The target is N-alpha-acetyltransferase 30 from Giardia.

Target sequence: MSVIEEHEGIVYRYYRDEADLRTVQNLFARELSEPYQIWTYRYFVEPWPTLTIFAESNEEIVGCCMANIETRSKSAKLDGVAKNPGVSHTDAASTYKRGYIGMISVIDAYKRRRIGQRLYMLVLKEMRNFGVTVISLETESDNIGALLFYESLGFRKMRLFSNYYMNGKNAYRMMKWLAPNID

Starting minibinder sequence: MDDQDEARKLLQQFMEVTSLDGNTPESKEKAKELLERIKQVAKTGDPEDQEFLNSILSAMEKMYKEYQAQ

Computed backbone of the complex, before any changes:
Amino acid sequence: MSVIEEHEGIVYRYYRDEADLRTVQNLFARELSEPYQIWTYRYFVEPWPTLTIFAESNEEIVGCCMANIETRSKSAKLDGVAKNPGVSHTDAASTYKRGYIGMISVIDAYKRRRIGQRLYMLVLKEMRNFGVTVISLETESDNIGALLFYESLGFRKMRLFSNYYMNGKNAYRMMKWLAPNID
Amino acid sequence: MDDQDEARKLLQQFMEVTSLDGNTPESKEKAKELLERIKQVAKTGDPEDQEFLNSILSAMEKMYKEYQAQ
Repeated sequence: MSVIEEHEGIVYRYYRDEADLRTVQNLFARELSEPYQIWTYRYFVEPWPTLTIFAESNEEIVGCCMANIETRSKSAKLDGVAKNPGVSHTDAASTYKRGYIGMISVIDAYKRRRIGQRLYMLVLKEMRNFGVTVISLETESDNIGALLFYESLGFRKMRLFSNYYMNGKNAYRMMKWLAPNID
Repeated sequence: MDDQDEARKLLQQFMEVTSLDGNTPESKEKAKELLERIKQVAKTGDPEDQEFLNSILSAMEKMYKEYQAQ
């Protein structure tokens, strides 16, 4: 079974298969100026399926958090000190994992019940299990509700990008560094 | 360090242009331009942008082929 937990009448579960991708598409299309094609969601979700979590009420999907992980190289500064740059003592061990939140959405009838916060917390737990140390996302700079939501979760605005979206709107990059202490 | 700023923007715009509403001549031309720019940044952009785009480039080419087939 894909069920993670039930809380206050809401069932939280993992992504399972292609039918869930259609559900993601339908849920998010109402919130996007340019609704994405199914194959865009497939390529986002399938590498890290446990990072896409749904909230269900009465067997109906009422919310979703969709996220993935990037393995990134740690910045290496060549400082010219008497280190031997030809010997790789910092090869594959010099990487870290960055979580990326693609979207969190809860349908209007179920807002104000902290379902979005719980979806985030469940995805965060999965990210920590994979060794993620920092999480990033972008959101419209004018979306005050989203900004307040992510700030309440400990995210900080890191950068403003001009004309990030095709309609000319700007986005904030928001990031949160995870404490080494878990749970 | 600073993140994959141009790369994320290019990916975001590609996803919008090839969206459910993206079957106009203008959208198709823009999708081609964005994919060409993505390939250029994957080769010659700054290291963070190269790393990100190269990690997803195969998937992006598959997405473009599906877009062209509709």

However plausible they seem, the structures and binding effects described here were all computed, and none was measured.

## Mutant 1: position 16

The first swap changed the binder's glutamate 16 to phenylalanine, in helix 1. Glu16 had rested against target Glu34, Tyr165 and Met166, hydrogen-bonding to the Met166 backbone. The swap boosted predicted affinity, and this mutant became the running best. Phe16 touched only Met166, so the benefit may have come from pairing nonpolar side chains or removing an acid near Glu34.

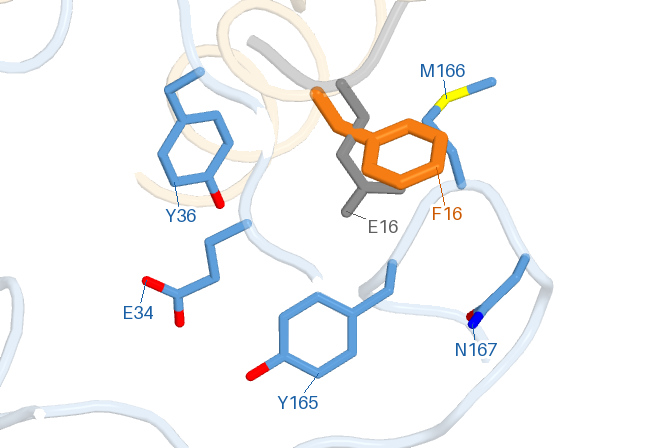
Glutamate 16 (gray) to phenylalanine (orange), with target Glu34, Tyr165 and Met166 (blue). In every panel, a dashed line is a polar contact in that particular model; the description keeps to bonds found in a majority of the models.

## Mutant 2: position 20

In the loop after helix 1, leucine 20 went to isoleucine. Leu20 had touched target Gln25 and Pro35, sharing a backbone hydrogen bond with the proline. The swap appeared neutral for modelled binding and was not kept. Ile20 lay against target Glu34 instead, and new hydrogen bonds from binder Thr18 and Ser19 may have compensated.

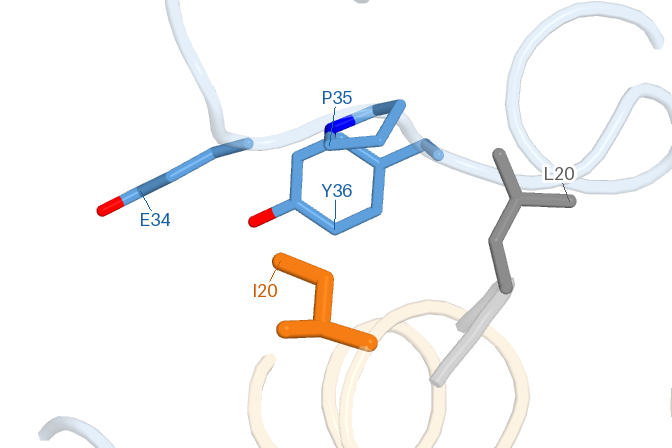
Leucine 20 to isoleucine near target Glu34 and Pro35, with the old binder overlaid on the new pose.

## Mutant 3: position 67

Swapping tyrosine 67 to phenylalanine removed the hydroxyl from a helix 3 ring that leaned on target Trp39. The predicted outcome was essentially no change, and the running best stood. Phe67 still met Trp39, suggesting that the ring alone sufficed.

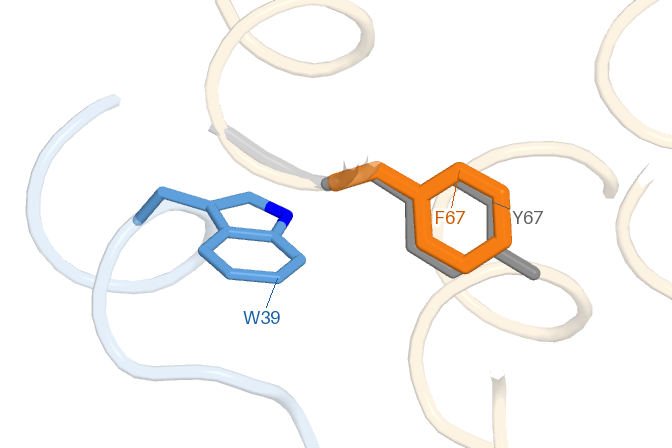
Tyrosine 67 to phenylalanine beside target Trp39.

## Mutant 4: position 52

Also in helix 3, phenylalanine 52 went to glutamate. The ring had lain against target Glu70 and Arg72. Relative to the running best, the swap weakened the computed association. Glu52 gained a hydrogen bond to the target's Thr71 backbone, but exchanging a broad ring for a negative charge beside Glu70 probably cost more.

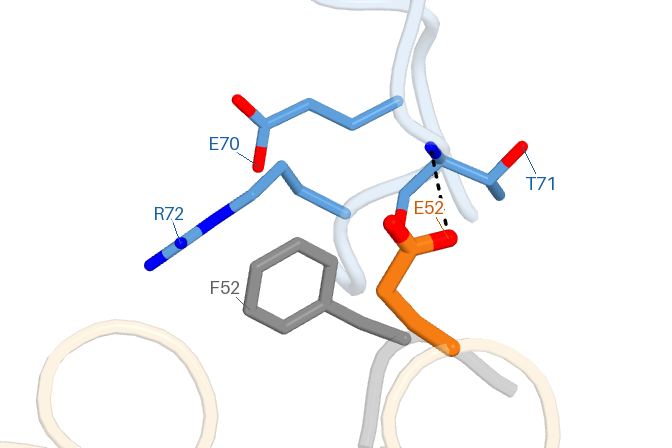
Phenylalanine 52 to glutamate beside target Glu70, Thr71 and Arg72.

## Mutant 5: position 51

Next came glutamate 51 to asparagine, at a helix 3 site touching target Thr71. This mutant showed about the same predicted binding and was set aside. The shorter Asn51 hardly reached Thr71, which suggested that this contact contributed little.

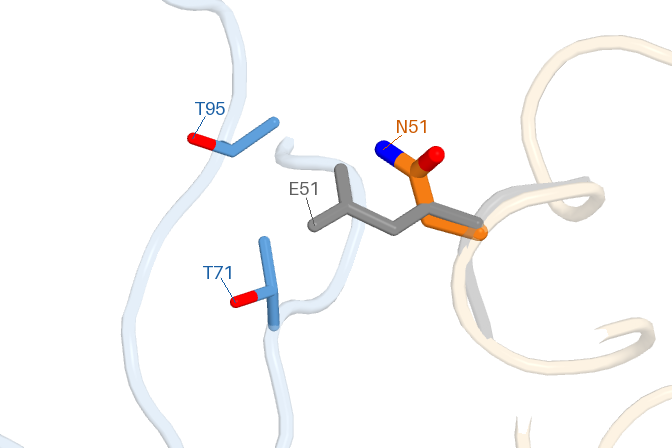
Glutamate 51 to asparagine with target Thr71 and Thr95.

## Mutant 6: positions 8 and 46

This mutant combined arginine 8 to alanine with aspartate 46 to serine. Arg8, in helix 1, had formed a salt bridge with target Glu70 and touched Tyr100 and Glu138, though near the like-charged Arg72. The binder's loop residue Asp46 had no lasting contact.

Together the swaps made predicted binding much weaker, and the binder could not be placed reliably. Losing arginine's charge and reach was the likelier cause, although neither swap was tested alone.

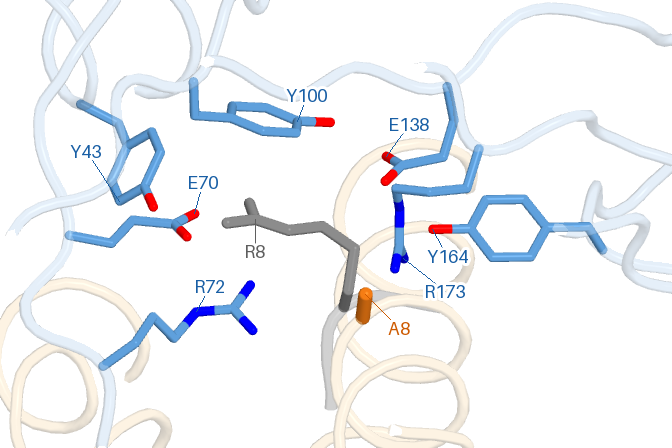
Arginine 8 to alanine, overlaid on the earlier design's pose, near target Glu70, Tyr100 and Glu138.

## Mutant 7: position 15

In helix 1, methionine 15 went to tyrosine. Met15 had nestled against target Tyr36 and Thr40. The swap severely compromised predicted affinity. Tyr15 kept Thr40 but traded Tyr36 for Trp39, while binder Arg8 lost touch with target Glu138. A bulky, rigid ring probably fitted poorly where the flexible methionine had settled.

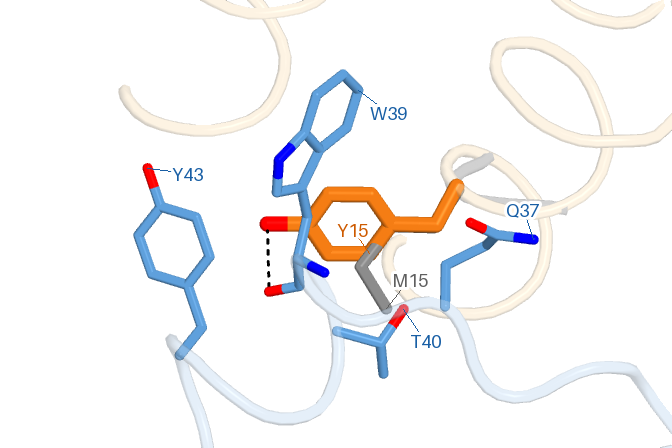
Methionine 15 to tyrosine near target Trp39 and Thr40, with the old binder overlaid on the new pose.

## Mutant 8: positions 16 and 47

Here phenylalanine 16 went back to glutamate, and proline 47, in helix 3, went to threonine. Phe16 had touched target Met166, while Pro47 only grazed target His89. The pair appeared to boost modelled binding and became the running best.

Glu16 regained target Tyr165 and the hydrogen bond to Met166, despite sitting near the acidic Glu34, and binder Met15 reached target Tyr43. Thr47 made no stable contact. Replacing proline may have eased the start of helix 3, but the contacts did not reveal its role.

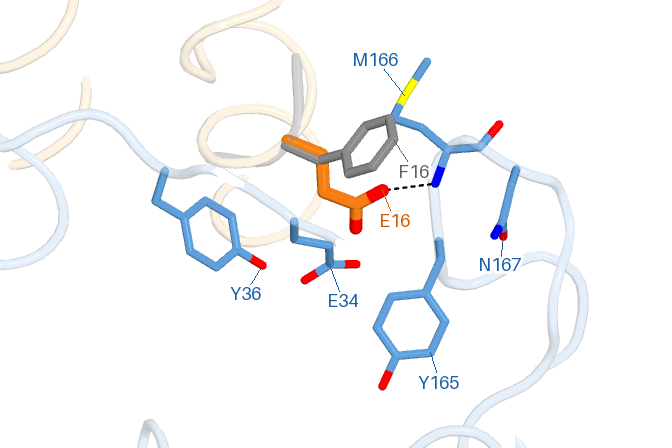
Phenylalanine 16 to glutamate with target Glu34, Tyr165 and Met166.

## Mutant 9: position 20

On the new running best, leucine 20 went to methionine. Leu20 had held target Pro35 through packing and a backbone hydrogen bond. The computed outcome was no real change, so leucine stayed. Met20 only brushed Pro35, perhaps offset by gains such as binder Thr18 meeting target Trp39.

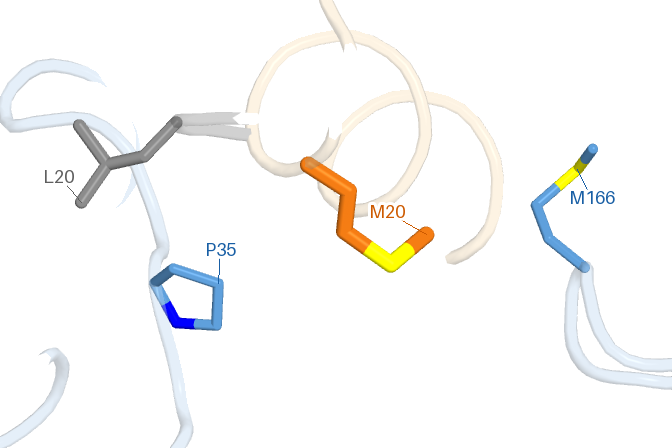
Leucine 20 to methionine near target Pro35, with the old binder overlaid on the new pose.

## Mutant 10: positions 11 and 13

Helix 1 received leucine 11 to tyrosine and glutamine 13 to glutamate. Leu11 had touched target Tyr43, while Gln13 had met target Met166 and hydrogen-bonded to the Tyr164 backbone. Against the running best, the pair greatly weakened the predicted association.

Neither new residue held a contact. Tyrosine may have been too large, and glutamate lacks glutamine's hydrogen-bond donor, so either could have been responsible.

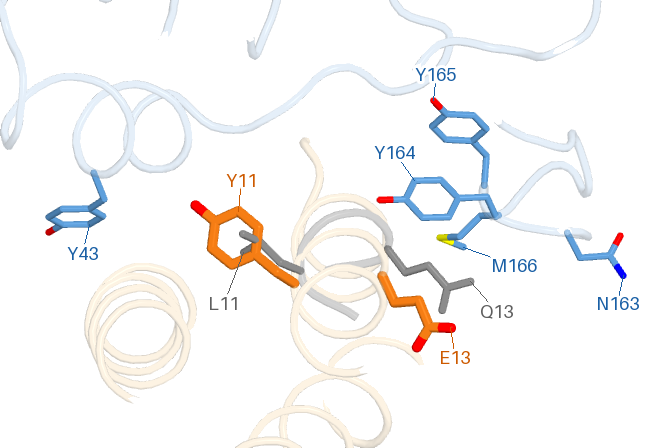
Leucine 11 to tyrosine and glutamine 13 to glutamate, with target Tyr43, Tyr164 and Met166.

## Mutant 11: positions 11 and 18

This mutant paired leucine 11 to valine with threonine 18 to isoleucine, both in helix 1. Leu11 had met target Tyr43, and Thr18 had skimmed target Gln37 and Trp39. The swaps sharply compromised expected affinity.

Ile18 settled against Trp39, but Val11 lost Tyr43, and binder Leu20 lost its hydrogen bond to target Pro35. Valine may have been too short, or isoleucine may have disturbed the adjoining loop.

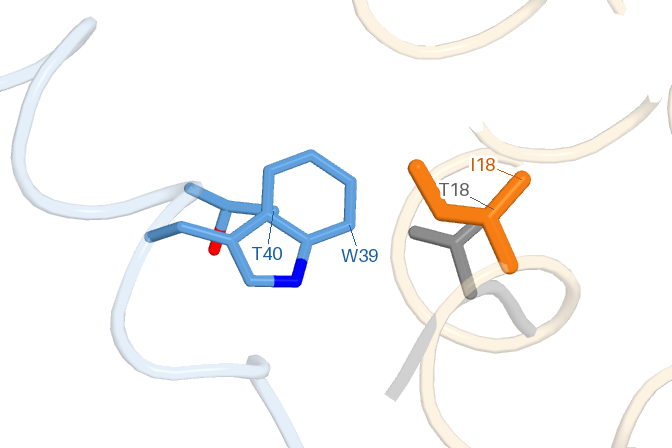
Threonine 18 to isoleucine beside target Trp39 and Thr40.

## Mutant 12: positions 8 and 11

Arginine 8 to valine came with leucine 11 to valine. Arg8 had engaged target Glu70, Tyr100 and Glu138, and Leu11 had touched target Tyr43. The combination appeared to compromise modelled binding severely. No dependable arrangement of the complex emerged. Short, branched valines presumably could not reach the same partners, and they also suit helices less well.

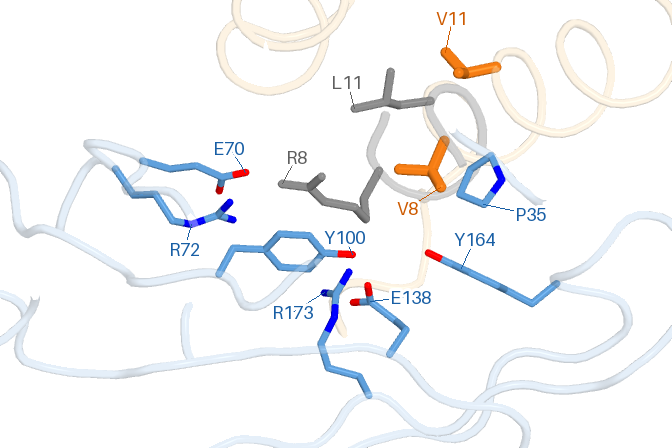
Arginine 8 and leucine 11 to valine, with target Glu70, Tyr100 and Glu138.

## Mutant 13: positions 9 and 11

Still in helix 1, lysine 9 went to aspartate and leucine 11 to serine. Lys9 had lain along target Tyr164 and hydrogen-bonded to the Asn163 backbone, while Leu11 met target Tyr43. The predicted outcome was a large loss of binding, with the binder's placement uncertain. Either small polar residue may have sacrificed packing or destabilized the helix.

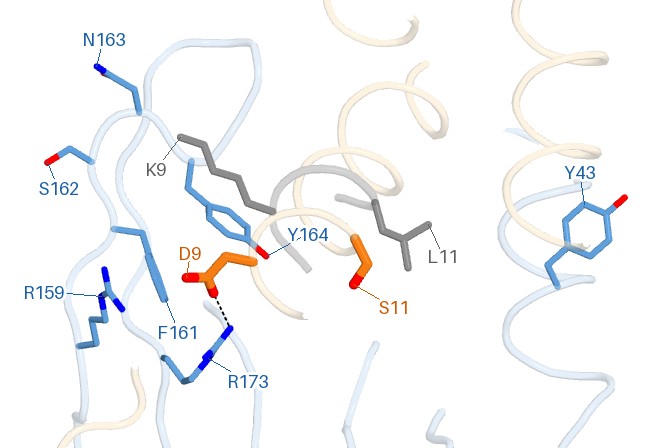
Lysine 9 to aspartate and leucine 11 to serine, with target Tyr43, Asn163 and Tyr164.

## Mutant 14: positions 8 and 21

The swaps were arginine 8 to phenylalanine and aspartate 21 to isoleucine. Arg8 had bridged to target Glu70 and touched Tyr100 and Glu138, while the binder's loop residue Asp21 scarcely reached target Pro35. Compared with the running best, the computed association weakened greatly.

Phe8 preserved the packing but not the salt bridge, and Ile21 merely grazed target Glu34. This hinted that bulk could not replace arginine's charge, although the loop also lost its hydrogen bond to Pro35.

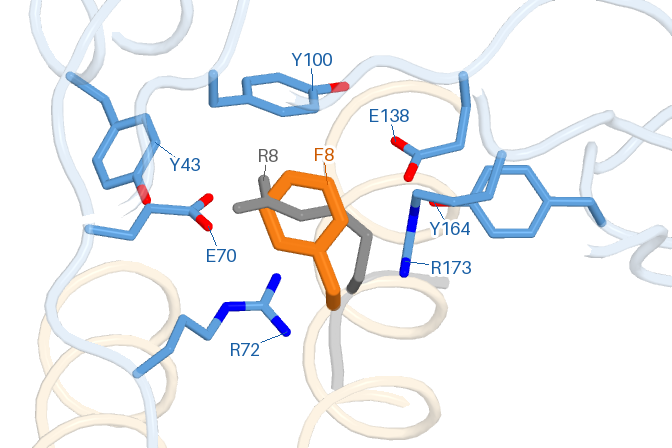
Arginine 8 to phenylalanine among target Glu70, Tyr100 and Glu138.

## Mutant 15: positions 5 and 16

Aspartate 5 to tyrosine accompanied glutamate 16 to lysine. Asp5, early in helix 1, had formed salt bridges with target Arg159 and Arg173 and touched Phe161. Glu16 had engaged target Tyr165 and Met166. This mutant showed far poorer predicted binding and gave no trustworthy complex. Removing the acid that faced those arginines was a plausible cause, but the lysine's share remained unknown.

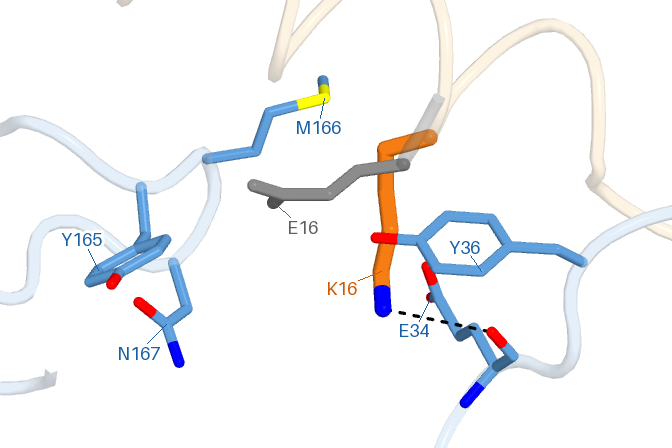
Glutamate 16 to lysine near target Glu34, Tyr165 and Met166.

## Mutant 16: positions 20 and 46

In the binder's loops, leucine 20 went to phenylalanine and aspartate 46 to serine. Leu20 had held target Pro35, and Asp46 had lightly brushed target Lys77. The swaps made expected binding much weaker.

Phe20 spread over target Glu34, Pro35 and Tyr36 without the backbone hydrogen bond. Isoleucine and methionine had lost that bond harmlessly, so the ring's bulk or Ser46 seemed likelier explanations.

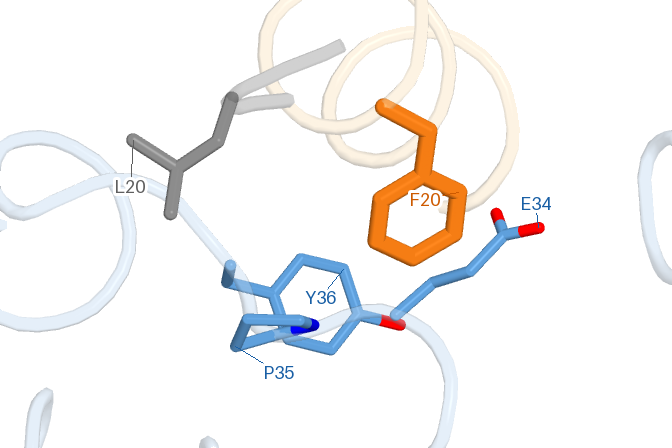
Leucine 20 to phenylalanine near target Glu34, Pro35 and Tyr36, with the old binder overlaid on the new pose.

## Mutant 17: position 20

Swapping leucine 20 to valine shortened the side chain resting on target Pro35. The swap spared predicted affinity, and the running best stayed. Val20 kept the packing and backbone hydrogen bond and also touched target Gln37, suggesting again that this loop accepted several moderately sized nonpolar residues.

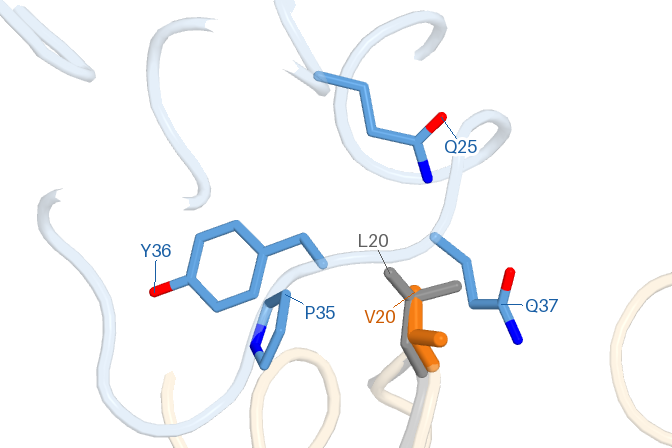
Leucine 20 to valine beside target Pro35 and Gln37.

## Mutant 18: positions 13 and 15

Glutamine 13 went to leucine and methionine 15 to valine. Gln13 had engaged target Tyr164 and Met166, and Met15 had spanned target Tyr36, Thr40 and Tyr43. The pair appeared to compromise computed binding heavily.

Leu13 made only glancing contact and lost the hydrogen bond to Tyr164, while Val15 fell short of Tyr43. The missing donor and the shorter reach may both have contributed.

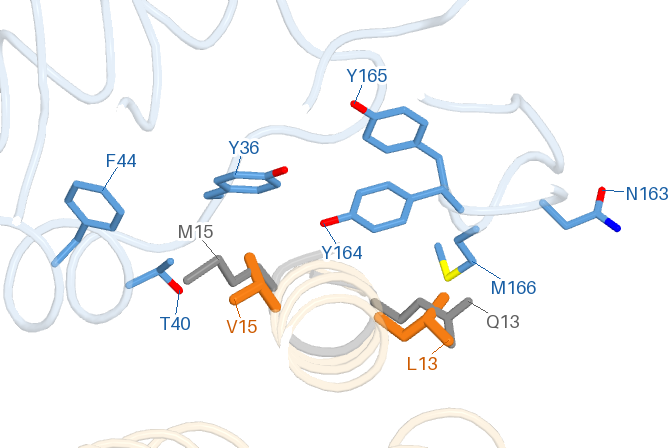
Glutamine 13 to leucine and methionine 15 to valine, with target Tyr36, Thr40, Tyr164 and Met166.

## The overall best

Mutant 8 was the best design overall: MDDQDEARKLLQQFMEVTSLDGNTPESKEKAKELLERIKQVAKTGDTEDQEFLNSILSAMEKMYKEYQAQ

It was predicted to bind far better than the start. Because position 16 had reverted, the sole net swap was proline 47 to threonine, whose benefit was presumably indirect. Phe16 was never tried alongside Thr47.

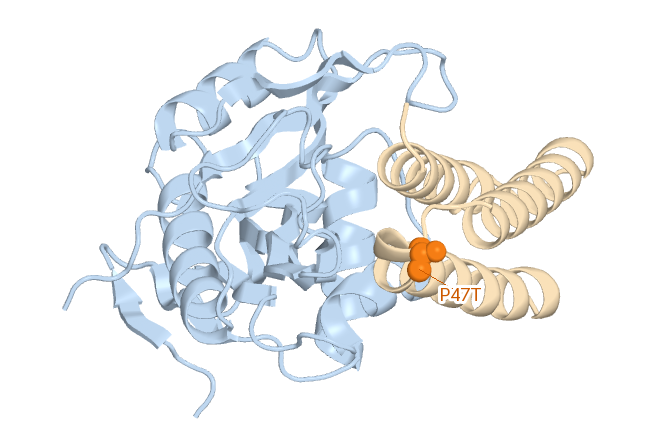
The final complex, with the target pale blue, the binder pale orange and the side chain from proline 47 to threonine as orange spheres.

## What this target wants

The predictions favored an interface carried by binder helix 1, with an acid at position 5 for target Arg159 and Arg173, and arginine at 8 for target Glu70. They favored leucine at 11 and flexible methionine at 15 against the target surface around Tyr43. Binder Lys9 and Gln13 supplied long hydrogen-bond donors for the target's Asn163 and Tyr164 backbone. Of these preferences, only Met15 was tested by a lone swap.

In binder helix 3, the predictions favored threonine over proline at 47 and phenylalanine over glutamate at 52. There was more freedom at 16 (glutamate or phenylalanine), 20 (nonpolar and moderately sized), 51 (glutamate or asparagine) and 67 (tyrosine or phenylalanine). They argued against an acid beside target Glu70, a bulky ring at binder position 15, and shortening or neutralizing the side chains that anchored helix 1.